# Reshaping a nanobody against a Bacteroidales sigma factor

An arginine on one helix marks this site on an RNA polymerase sigma factor from Bacteroidales. In the starting model, it donates hydrogen bonds to the backbone of a nanobody's CDR2 loop, amid hydrophobic side chains. Every structure and binding effect described here is computed, not measured.

Target sequence: MKDKNLANHDALLAAKCTKGDNRTREQLYKDYAARVYMLCMRYTGDSALAEDLMQDCFIRIFDNIRKYDSNKASLKTWISRITVNLLIDHLRRNKKFTFLSIDEQRLDIVEPEYNSLIHVPQDVILKMIADLPDTKRTVFNLYCLENYTHKEIAELLGIKEKTSSSILYKARVILADRVNAYIKEKGL

Starting nanobody: QVQLVESGGRLVQTGGSLRLSCAASGDRFFFAALGWFRQAPGKEREFVAAISILFGGTYYADSVAGRFTISRDNAKNTVALQMNSLKPEDTAIYYCAAIFWFPWGQLSAYWGQGTQVTVSS

The predicted pose of the binder on its target:
């Protein structure tokens, strides 16, 4: 797919949404609702909350669509960024992020064996991620699944890059321990 | 759709170095790992290196351990393979590979189109 054609299509959709065209707004919702919902689910782990936040996300998207610049990002990328920012705002308003000092005692990440890991069902892994403490879950999602850099996470969360790196490390220790326990329990 | 685009393959001399890069994307997929496989003429495709998305660990085939380094660049959304001390035996088509779950839970693997690496005397 050529970037020029996608950029033109995205720009046209955004322009029509800016003018308040209800048919185009409905189409944009239909095109992106599944993505926005899945992002909300990944960060909250709660379907009812995710549905509520998805509604809030689309309100924010339509309130800000006139600011969309197709030369800077695809509409898909822009919508994802709006969604993530809303999720972070929600977590701040409803829970204070707990940012611990770097732990002087370090636990090692005991990586699951690849041949065992491929037998762990996706829903089990996703539940283990959803059950991470909020701060660790948030940094894990941003870094591993959304490809944010530690610099970007630091700016987004108001923390240092080293703190973001430390939180990720601690999240991975927990996840590895849980995955390895599951593998042992199931004889994988 | 998963998209894997390799680059950087070329002709190099024995003992030389080369860096391969792979742009990996898939907005509806949950990636477990990204990596590299290679296929020499008349041989089966073999594992070279992988990096765990979930845990951050790196894994290498015995034949390349100590010579190759895999890394991920989140800023560029790429996976790179730094290949040092190249040998004629490293001559192959190198494929970027992704291990991922579909949204419905099935684990799958996908390969890019490949980039040719040729190591001459």
């Amino acid at each position: 797919m050529k970037d020029k054609n996608l950029a033109n299509h995205d720009a046209l959709l955004a322009a029509k949404c800016t003018k308040g065209d209800n048919r185009t707004r409905e189409q944009l919702y239909k095109d992106y609702a599944a993505r926005v919902y899945m992002l909300c689910m990944r960060y909250t782990g709660d379907s009812a909350l995710a549905e509520d936040l998805m509604q809030d996300c689309f309100i924010r998207i339509f309130d800000n669509i006139r600011k969309y610049d197709s030369n800077k990002a695809s509409l898909k990328t822009w919508i994802s960024r709006i969604t993530v920012n809303l999720l972070i705002d929600h977590l701040r308003r409803n829970k204070k992020f707990t940012f611990l000092s770097i732990d002087e005692q370090r636990l090692d990440i005991v990586e699951p064996e690849y041949n065992s890991l491929i037998h762990v069902p996706q829903d089990v892994i996703l539940k283990m991620i959803a059950d991470l403490p909020d701060t660790k879950r948030t940094v894990f999602n941003l870094y591993c699944l959304e490809n944010y850099t530690h610099k970007e996470i630091a700016e987004l969360l108001g923390i240092k890059e080293k703190t973001s790196s430390s939180i990720l490390y601690k999240a991975r220790v927990i996840l590895a321990d849980r995955v390895n326990a599951y593998i042992k329990e199931k004889g994988l | 759709q998963v998209q894997l685009v390799e680059s950087g393959g070329r002709l190099v001399q024995t003992g030389g170095s080369l860096r391969l890069s792979c742009a990996a994307s898939g907005d509806r997929f949950f990636f477990a790992a990204l990596g590299w496989f290679r296929q020499a003429p008349g041989k089966e495709r073999e594992f070279v290196a992988a990096i765990s998305i979930l845990f951050g660990g790196t894994y290498y085939a015995d034949s390349v351990a100590g010579r190759f380094t895999i890394s991920r660049d989140n800023a560029k959304n790429t996976v790179a393979l730094q290949m040092n001390s190249l040998k004629p035996e490293d001559t192959a088509i190198y494929y970027c590979a992704a291990i991922f779950w579909f949204p419905w839970g099935q684990l799958s693997a996908y390969w890019g189109q490949g980039t040719q690496v040729t190591v001459s005397s």

Numbering runs sequentially along each chain, without an antibody scheme. Each round changes the binder and compares it with the best design so far.

## CDR1 and the tip of CDR2

Round 1 pairs F30V with S52D. The binder's Phe30 rests on the target's Gln122 and Leu126, while Ser52 only grazes Glu111. With these changes, the predicted hold on the target loosens. The variant has no reliable pose, but an aspartate beside Glu111 may bring charge repulsion.

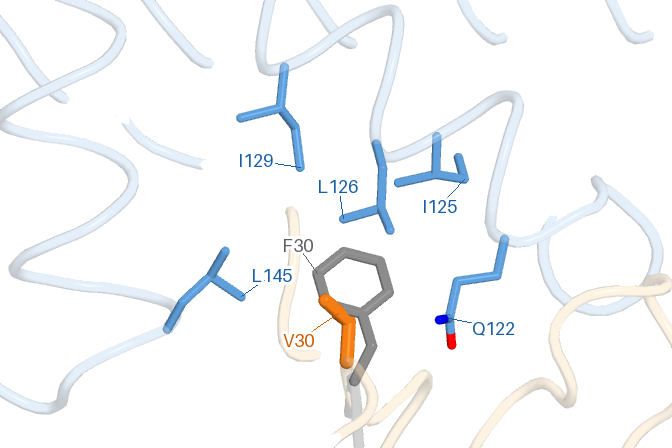
F30V beside Gln122, Ile125 and Leu126, with the old side chain gray, the new one orange and target residues blue. Only one of the repeated predictions is pictured each time, with dashes for its possible hydrogen bonds; the description keeps to bonds found in a majority of the models.

Round 2 combines F30G, at the same phenylalanine, with G56R, at a glycine that brushes the target's Glu111 and Arg172. Relative to the best design so far, this variant is predicted to bind far worse. Its placement is uncertain. Glycine offers no side chain for packing, and the new arginine could crowd and repel Arg172.

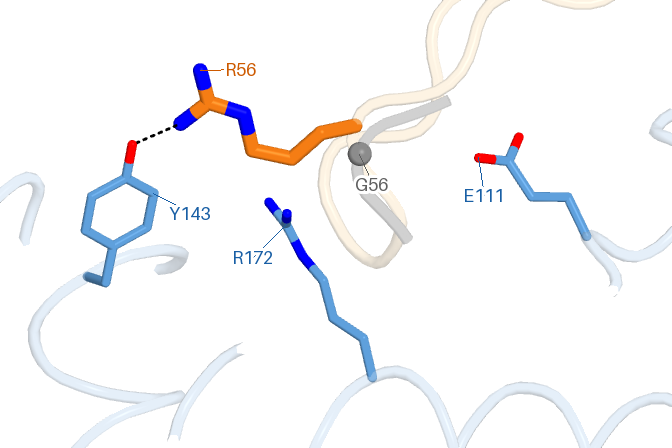
G56R with the target's Glu111, Tyr143 and Arg172.

Round 3 brings F55L and L107R. The binder's Phe55 touches the target's Glu111, Pro112, Leu117, Leu175, Ala176 and Val179, and Leu107 in CDR3 lies against Ile118. Modelled binding drops. Leu55 keeps Pro112, Leu175 and Ala176 and adds a backbone hydrogen bond to Arg172, but Arg107 merely skims Ile118 and His119. Losing hydrophobic contact at 107 may contribute, though the effects cannot be separated.

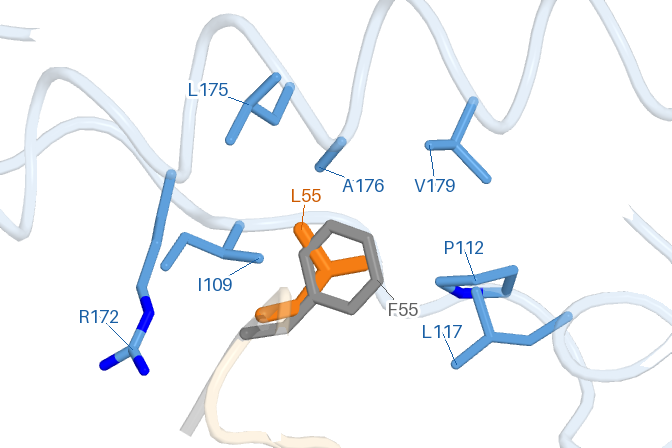
F55L among the target's Pro112, Leu117, Leu175 and Ala176.

Round 4 makes G56F and Y59N. The binder's Gly56 sits near Arg172, and Tyr59 both touches and hydrogen-bonds to the target's Glu111. The variant is predicted to bind far worse. No dependable pose emerges; a ring may not fit at 56, and asparagine has much less reach than tyrosine.

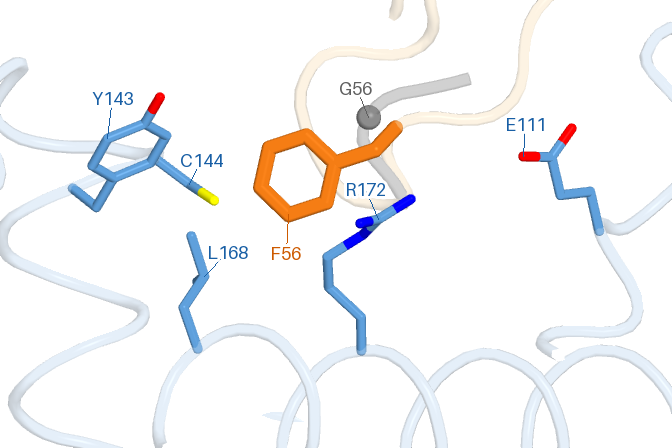
G56F near the target's Glu111, Cys144 and Arg172.

Round 5 introduces L54D and G57N. The binder's Leu54 contacts the target's Phe140 and bonds through its backbone to Arg172, while the Gly57 backbone bonds to Glu111. The computed hold loosens greatly. The model cannot place this variant with confidence, but burying a carboxylate against Phe140 would plausibly be costly.

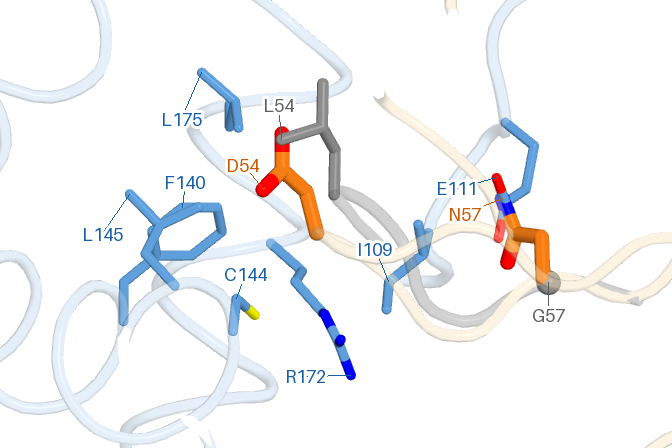
L54D and G57N, laid onto the earlier design's pose, with the target's Glu111, Phe140 and Arg172.

Round 6 applies I53R and F55G. The binder's Ile53 leans on the target's Cys144, with a backbone hydrogen bond to Arg172, and Phe55 covers the patch around Leu175. Compared with the best design so far, which is still the start, this variant is expected to bind far worse. Again the pose is unresolved. The pair likely strips away packing while putting positive charge near Arg172.

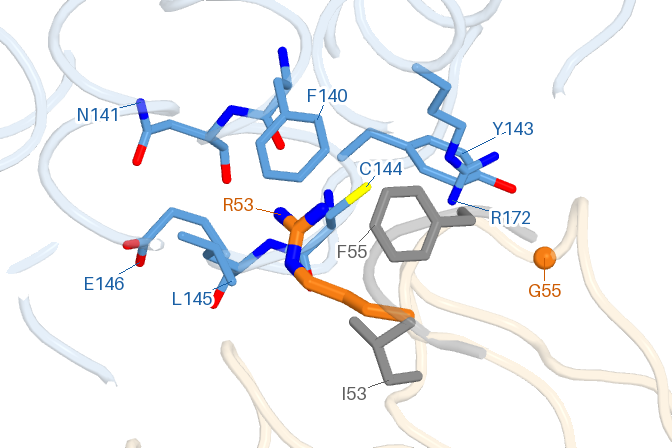
I53R and F55G, laid onto the earlier design's pose, with the target's Phe140, Cys144 and Arg172.

## CDR3 and the CDR2 backbone

Round 7 tries I99M and W104S in CDR3. The binder's Ile99 touches the target's Tyr114, whereas Trp104 has no lasting contact. Modelled binding rises, and both changes are carried forward. Met99 still meets Tyr114 and Ser104 stays clear of the target, so the contacts do not explain the gain.

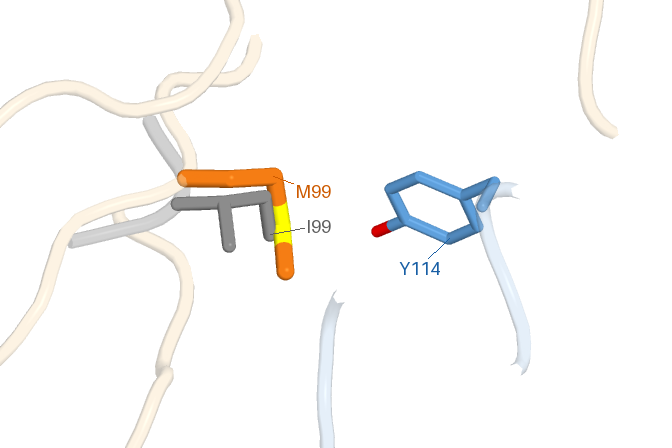
I99M beside the target's Tyr114.

Round 8 pairs I53T with F55L, changing the binder residues that lie on the target's Cys144 and around Leu175. This variant is expected to bind worse. Thr53 retains the backbone bond to Arg172 but leaves Cys144, and Leu55 touches Pro112, Leu175 and Ala176. Small, polar threonine may cover Cys144 poorly, and new contacts elsewhere, including Leu54 with the target's Ile125, apparently do not compensate.

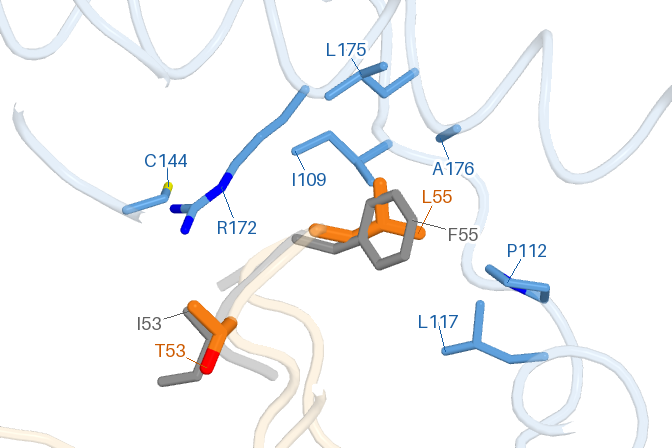
I53T and F55L with the target's Pro112, Cys144, Arg172 and Leu175.

Round 9 combines I53T with G57V, altering the binder's contact with Cys144 and the glycine whose backbone bonds to the target's Glu111. The predicted hold loosens sharply. Thr53 again gives up Cys144, and Val57 presses against Glu111 without the hydrogen bond. Valine's branching may strain this glycine-rich turn, adding to the lost packing.

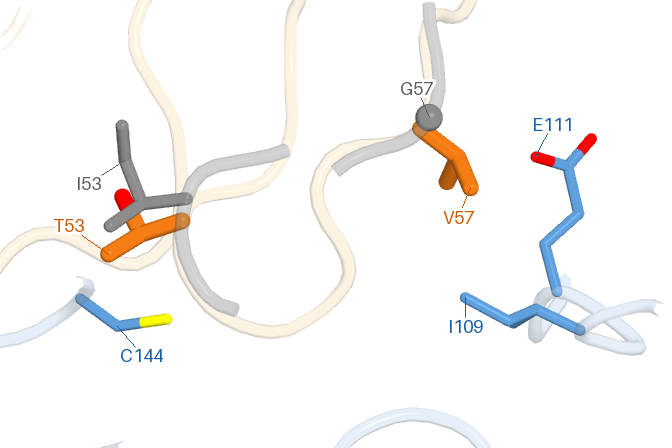
I53T and G57V with the target's Ile109, Glu111 and Cys144.

Round 10 makes G57A and W101S. The binder's Gly57 has its bond to Glu111, and Trp101 lies on the target's Gln122 and Ile125 while bonding to the Val120 backbone. Relative to the best design so far, this variant is predicted to bind better, so both changes stay. Ala57 touches Glu111, and Ser101 contacts His119, hydrogen-bonds to the Ile118 backbone and pairs main chain to main chain with Gln122.

The binder's Phe47 and Ala50 also reach the target's Tyr114, while Tyr59 loses its bond to Glu111 and Ile53 its bond to Arg172. A smaller residue at 101 may let the binder settle differently, though neither change is tested alone.

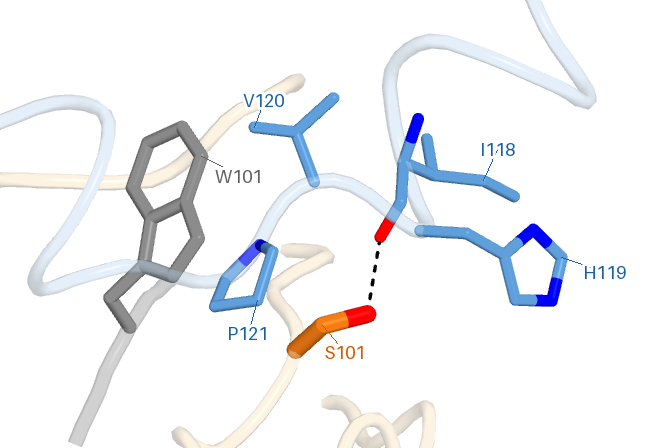
W101S, with the old binder laid onto the new pose, beside the target's Ile118, His119 and Val120.

## Around the target's Tyr114 and Ile118

Round 11 tries Y59K and L107T. The binder's Tyr59 now rests on the target's Tyr114 and hydrogen-bonds to the Pro112 backbone, and Leu107 covers Ile118 and His119. Computed binding drops. Lys59 keeps Tyr114 but lacks the bond, and Thr107 touches only His119. Each appears to do just part of its predecessor's job.

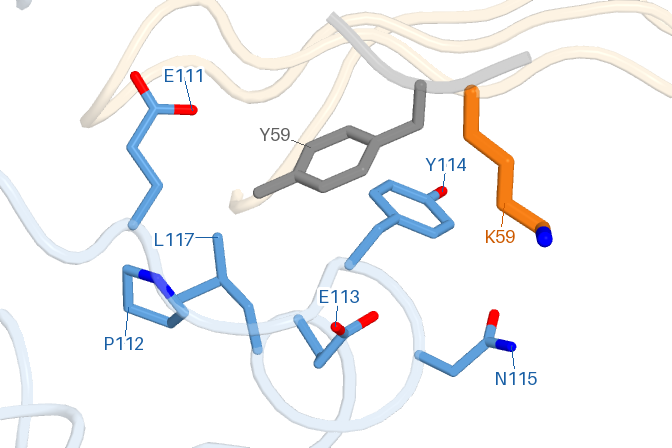
Y59K with the target's Pro112, Tyr114 and Leu117.

Round 12 introduces S101D and L107I. The binder's Ser101 bonds to the target's Ile118 and Gln122, and Leu107 contacts Ile118 and His119. The variant is predicted to bind worse. Ile107 preserves both contacts, but Asp101 keeps only its touch on His119, and the binder's Pro103 leaves Asp123. Aspartate is the likelier cause: unlike serine, its charged side chain cannot donate a hydrogen bond to a backbone carbonyl.

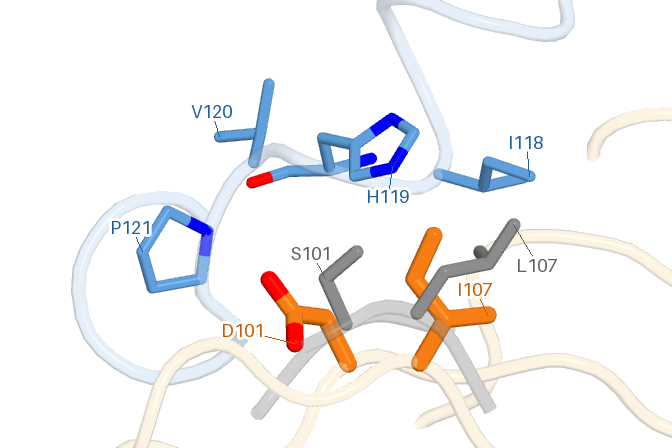
S101D and L107I beside the target's Ile118, His119 and Val120.

Round 13 brings Y59R and L107R, replacing the binder's tyrosine by Pro112 and Tyr114 and its leucine on Ile118 and His119. The modelled hold loosens. Arg107 maintains both contacts and Arg59 meets Tyr114, but the Pro112 bond disappears and the binder's Phe47 leaves Tyr114. A flexible, charged chain seems a poor substitute for the rigid ring and its hydroxyl.

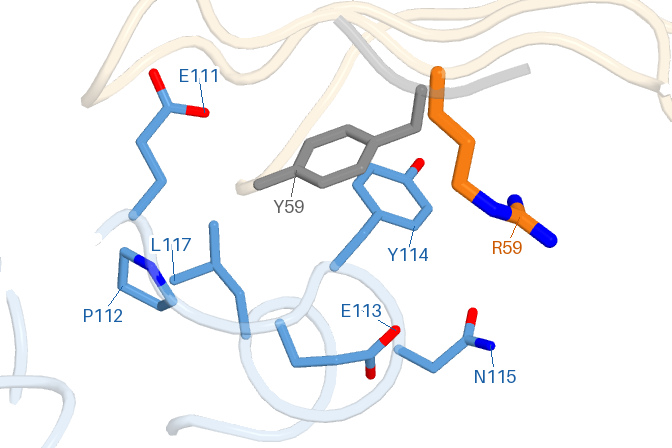
Y59R with the target's Pro112, Glu113 and Tyr114.

Round 14 pairs D27S with Y59L. The binder's Asp27 forms salt bridges with the target's Arg35 and Lys76, and Tyr59 has its Pro112 bond and Tyr114 contact. Against the best design so far, this variant is expected to bind far worse. Ser27 makes no stable contact, and Leu59 touches Tyr114 without bonding to Pro112. Losing charge pairing as well as the hydroxyl may explain the size of the drop.

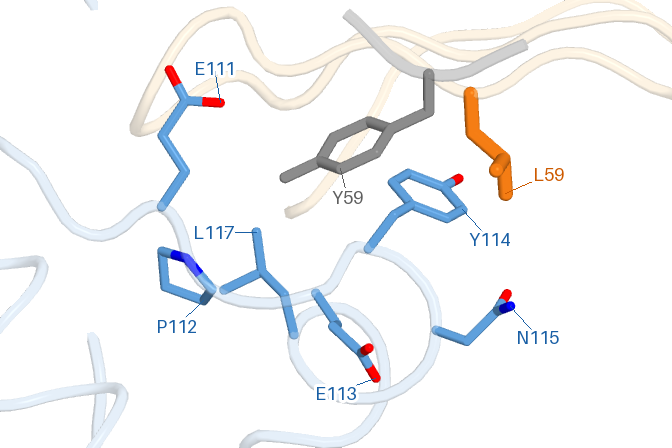
Y59L with the target's Pro112, Tyr114 and Leu117.

## The hydrophobic face and its edges

Round 15 combines F30V and F55L. The binder's Phe30 currently lies on the target's Ile125, Leu126 and Leu145, with a backbone bond to Gln122, while Phe55 touches Pro112, Leu117, Arg172, Leu175 and Ala176. Predicted binding rises, and both changes are kept. Val30 preserves those contacts and adds Ile129; Leu55 holds Pro112, Leu175 and Ala176. The binder's Ile53 regains its Arg172 bond, Leu54 reaches Leu175 and Tyr59 reaches Leu117.

Smaller hydrophobic side chains may let their neighbours fit more closely. Both changes appeared earlier in losing pairs, so either their partners or the earlier background probably mattered.

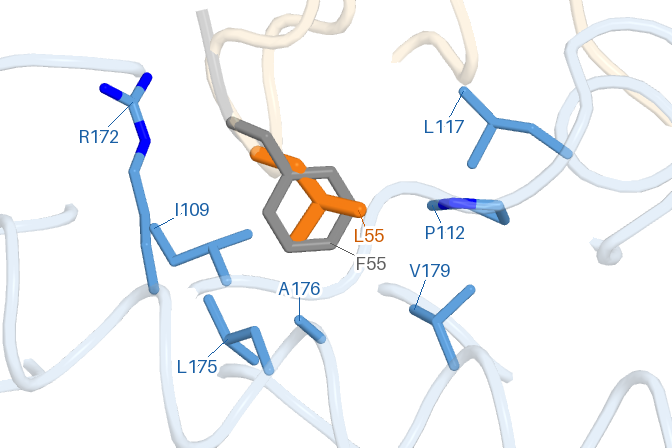
F55L among the target's Pro112, Arg172, Leu175 and Ala176.

Round 16 makes A32F and G56R. The binder's Ala32 sits against the target's Ile118, and Gly56 lightly touches Arg172. This variant is expected to bind far worse. It yields no trustworthy pose, and both larger side chains may simply lack room.

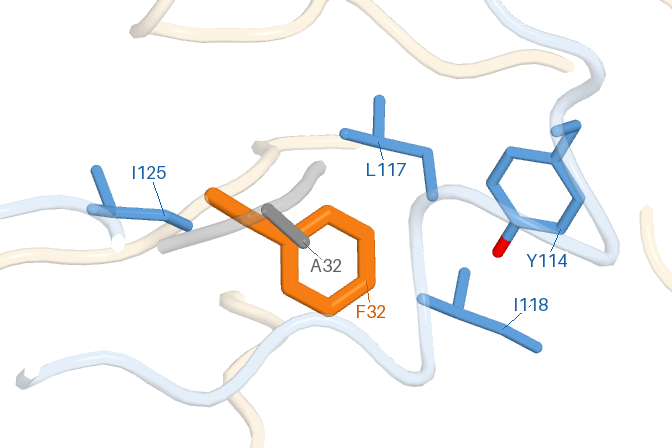
A32F beside the target's Tyr114, Leu117, Ile118 and Ile125.

Round 17 applies Y59V and P103K. The binder's Tyr59 spans the target's Tyr114 and Leu117 and bonds to Pro112, while Pro103 rests on Asp123. The predicted hold loosens. Val59 keeps only Tyr114, and Lys103 just brushes Pro121, forming no salt bridge with Asp123. Lost reach at 59 and lost rigidity at 103 could both contribute.

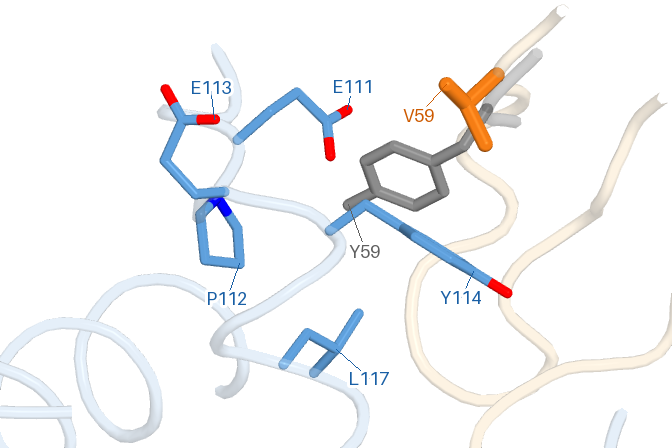
Y59V with the target's Pro112, Tyr114 and Leu117.

## The whole interface

The overall best design comes from round 15 and carries F30V, F55L, G57A, I99M, W101S and W104S. It is predicted to bind far better than the start, with moderate confidence in the modelled interface.

Final nanobody: QVQLVESGGRLVQTGGSLRLSCAASGDRFVFAALGWFRQAPGKEREFVAAISILLGATYYADSVAGRFTISRDNAKNTVALQMNSLKPEDTAIYYCAAMFSFPSGQLSAYWGQGTQVTVSS

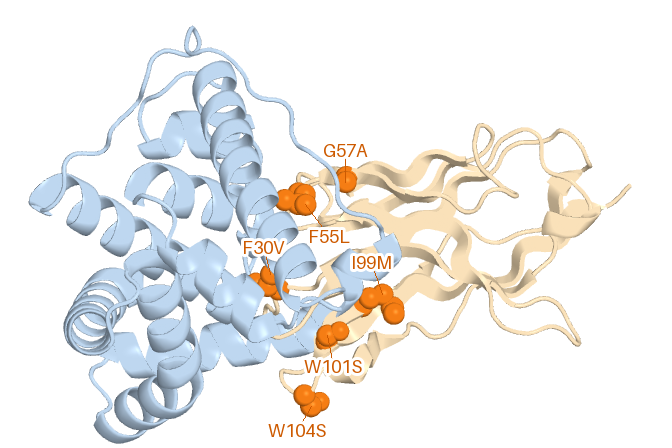
The final complex, with the target pale blue, the binder pale orange and side chains that differ from the start as orange spheres.

## What this target wants

The predictions favor a compact hydrophobic face: binder Val30 against the target's Ile125, Leu126, Ile129 and Leu145, Ile53 on Cys144, Leu54 on Phe140, and Leu55 between Pro112 and Leu175. The backbone at 53 and 54 should stay available to Arg172. Unchanged framework residues Arg72 and Asn74 add hydrogen bonds around the target's Tyr143 to Tyr148.

They also favor tyrosine at binder position 59, whose Pro112 bond appears in no modelled replacement, a small hydrogen-bond donor such as serine at 101, and leucine at 107 over Ile118 and His119. Asp27 is prudent to keep, although its salt bridges are absent from the final model.

Every change came in a pair, so individual lessons remain inferences. The predictions argue against bulk at 32, 56 and 57, polar or charged side chains at 53 and 54, aspartate at 52 or 101, and reducing 30 or 55 all the way to glycine.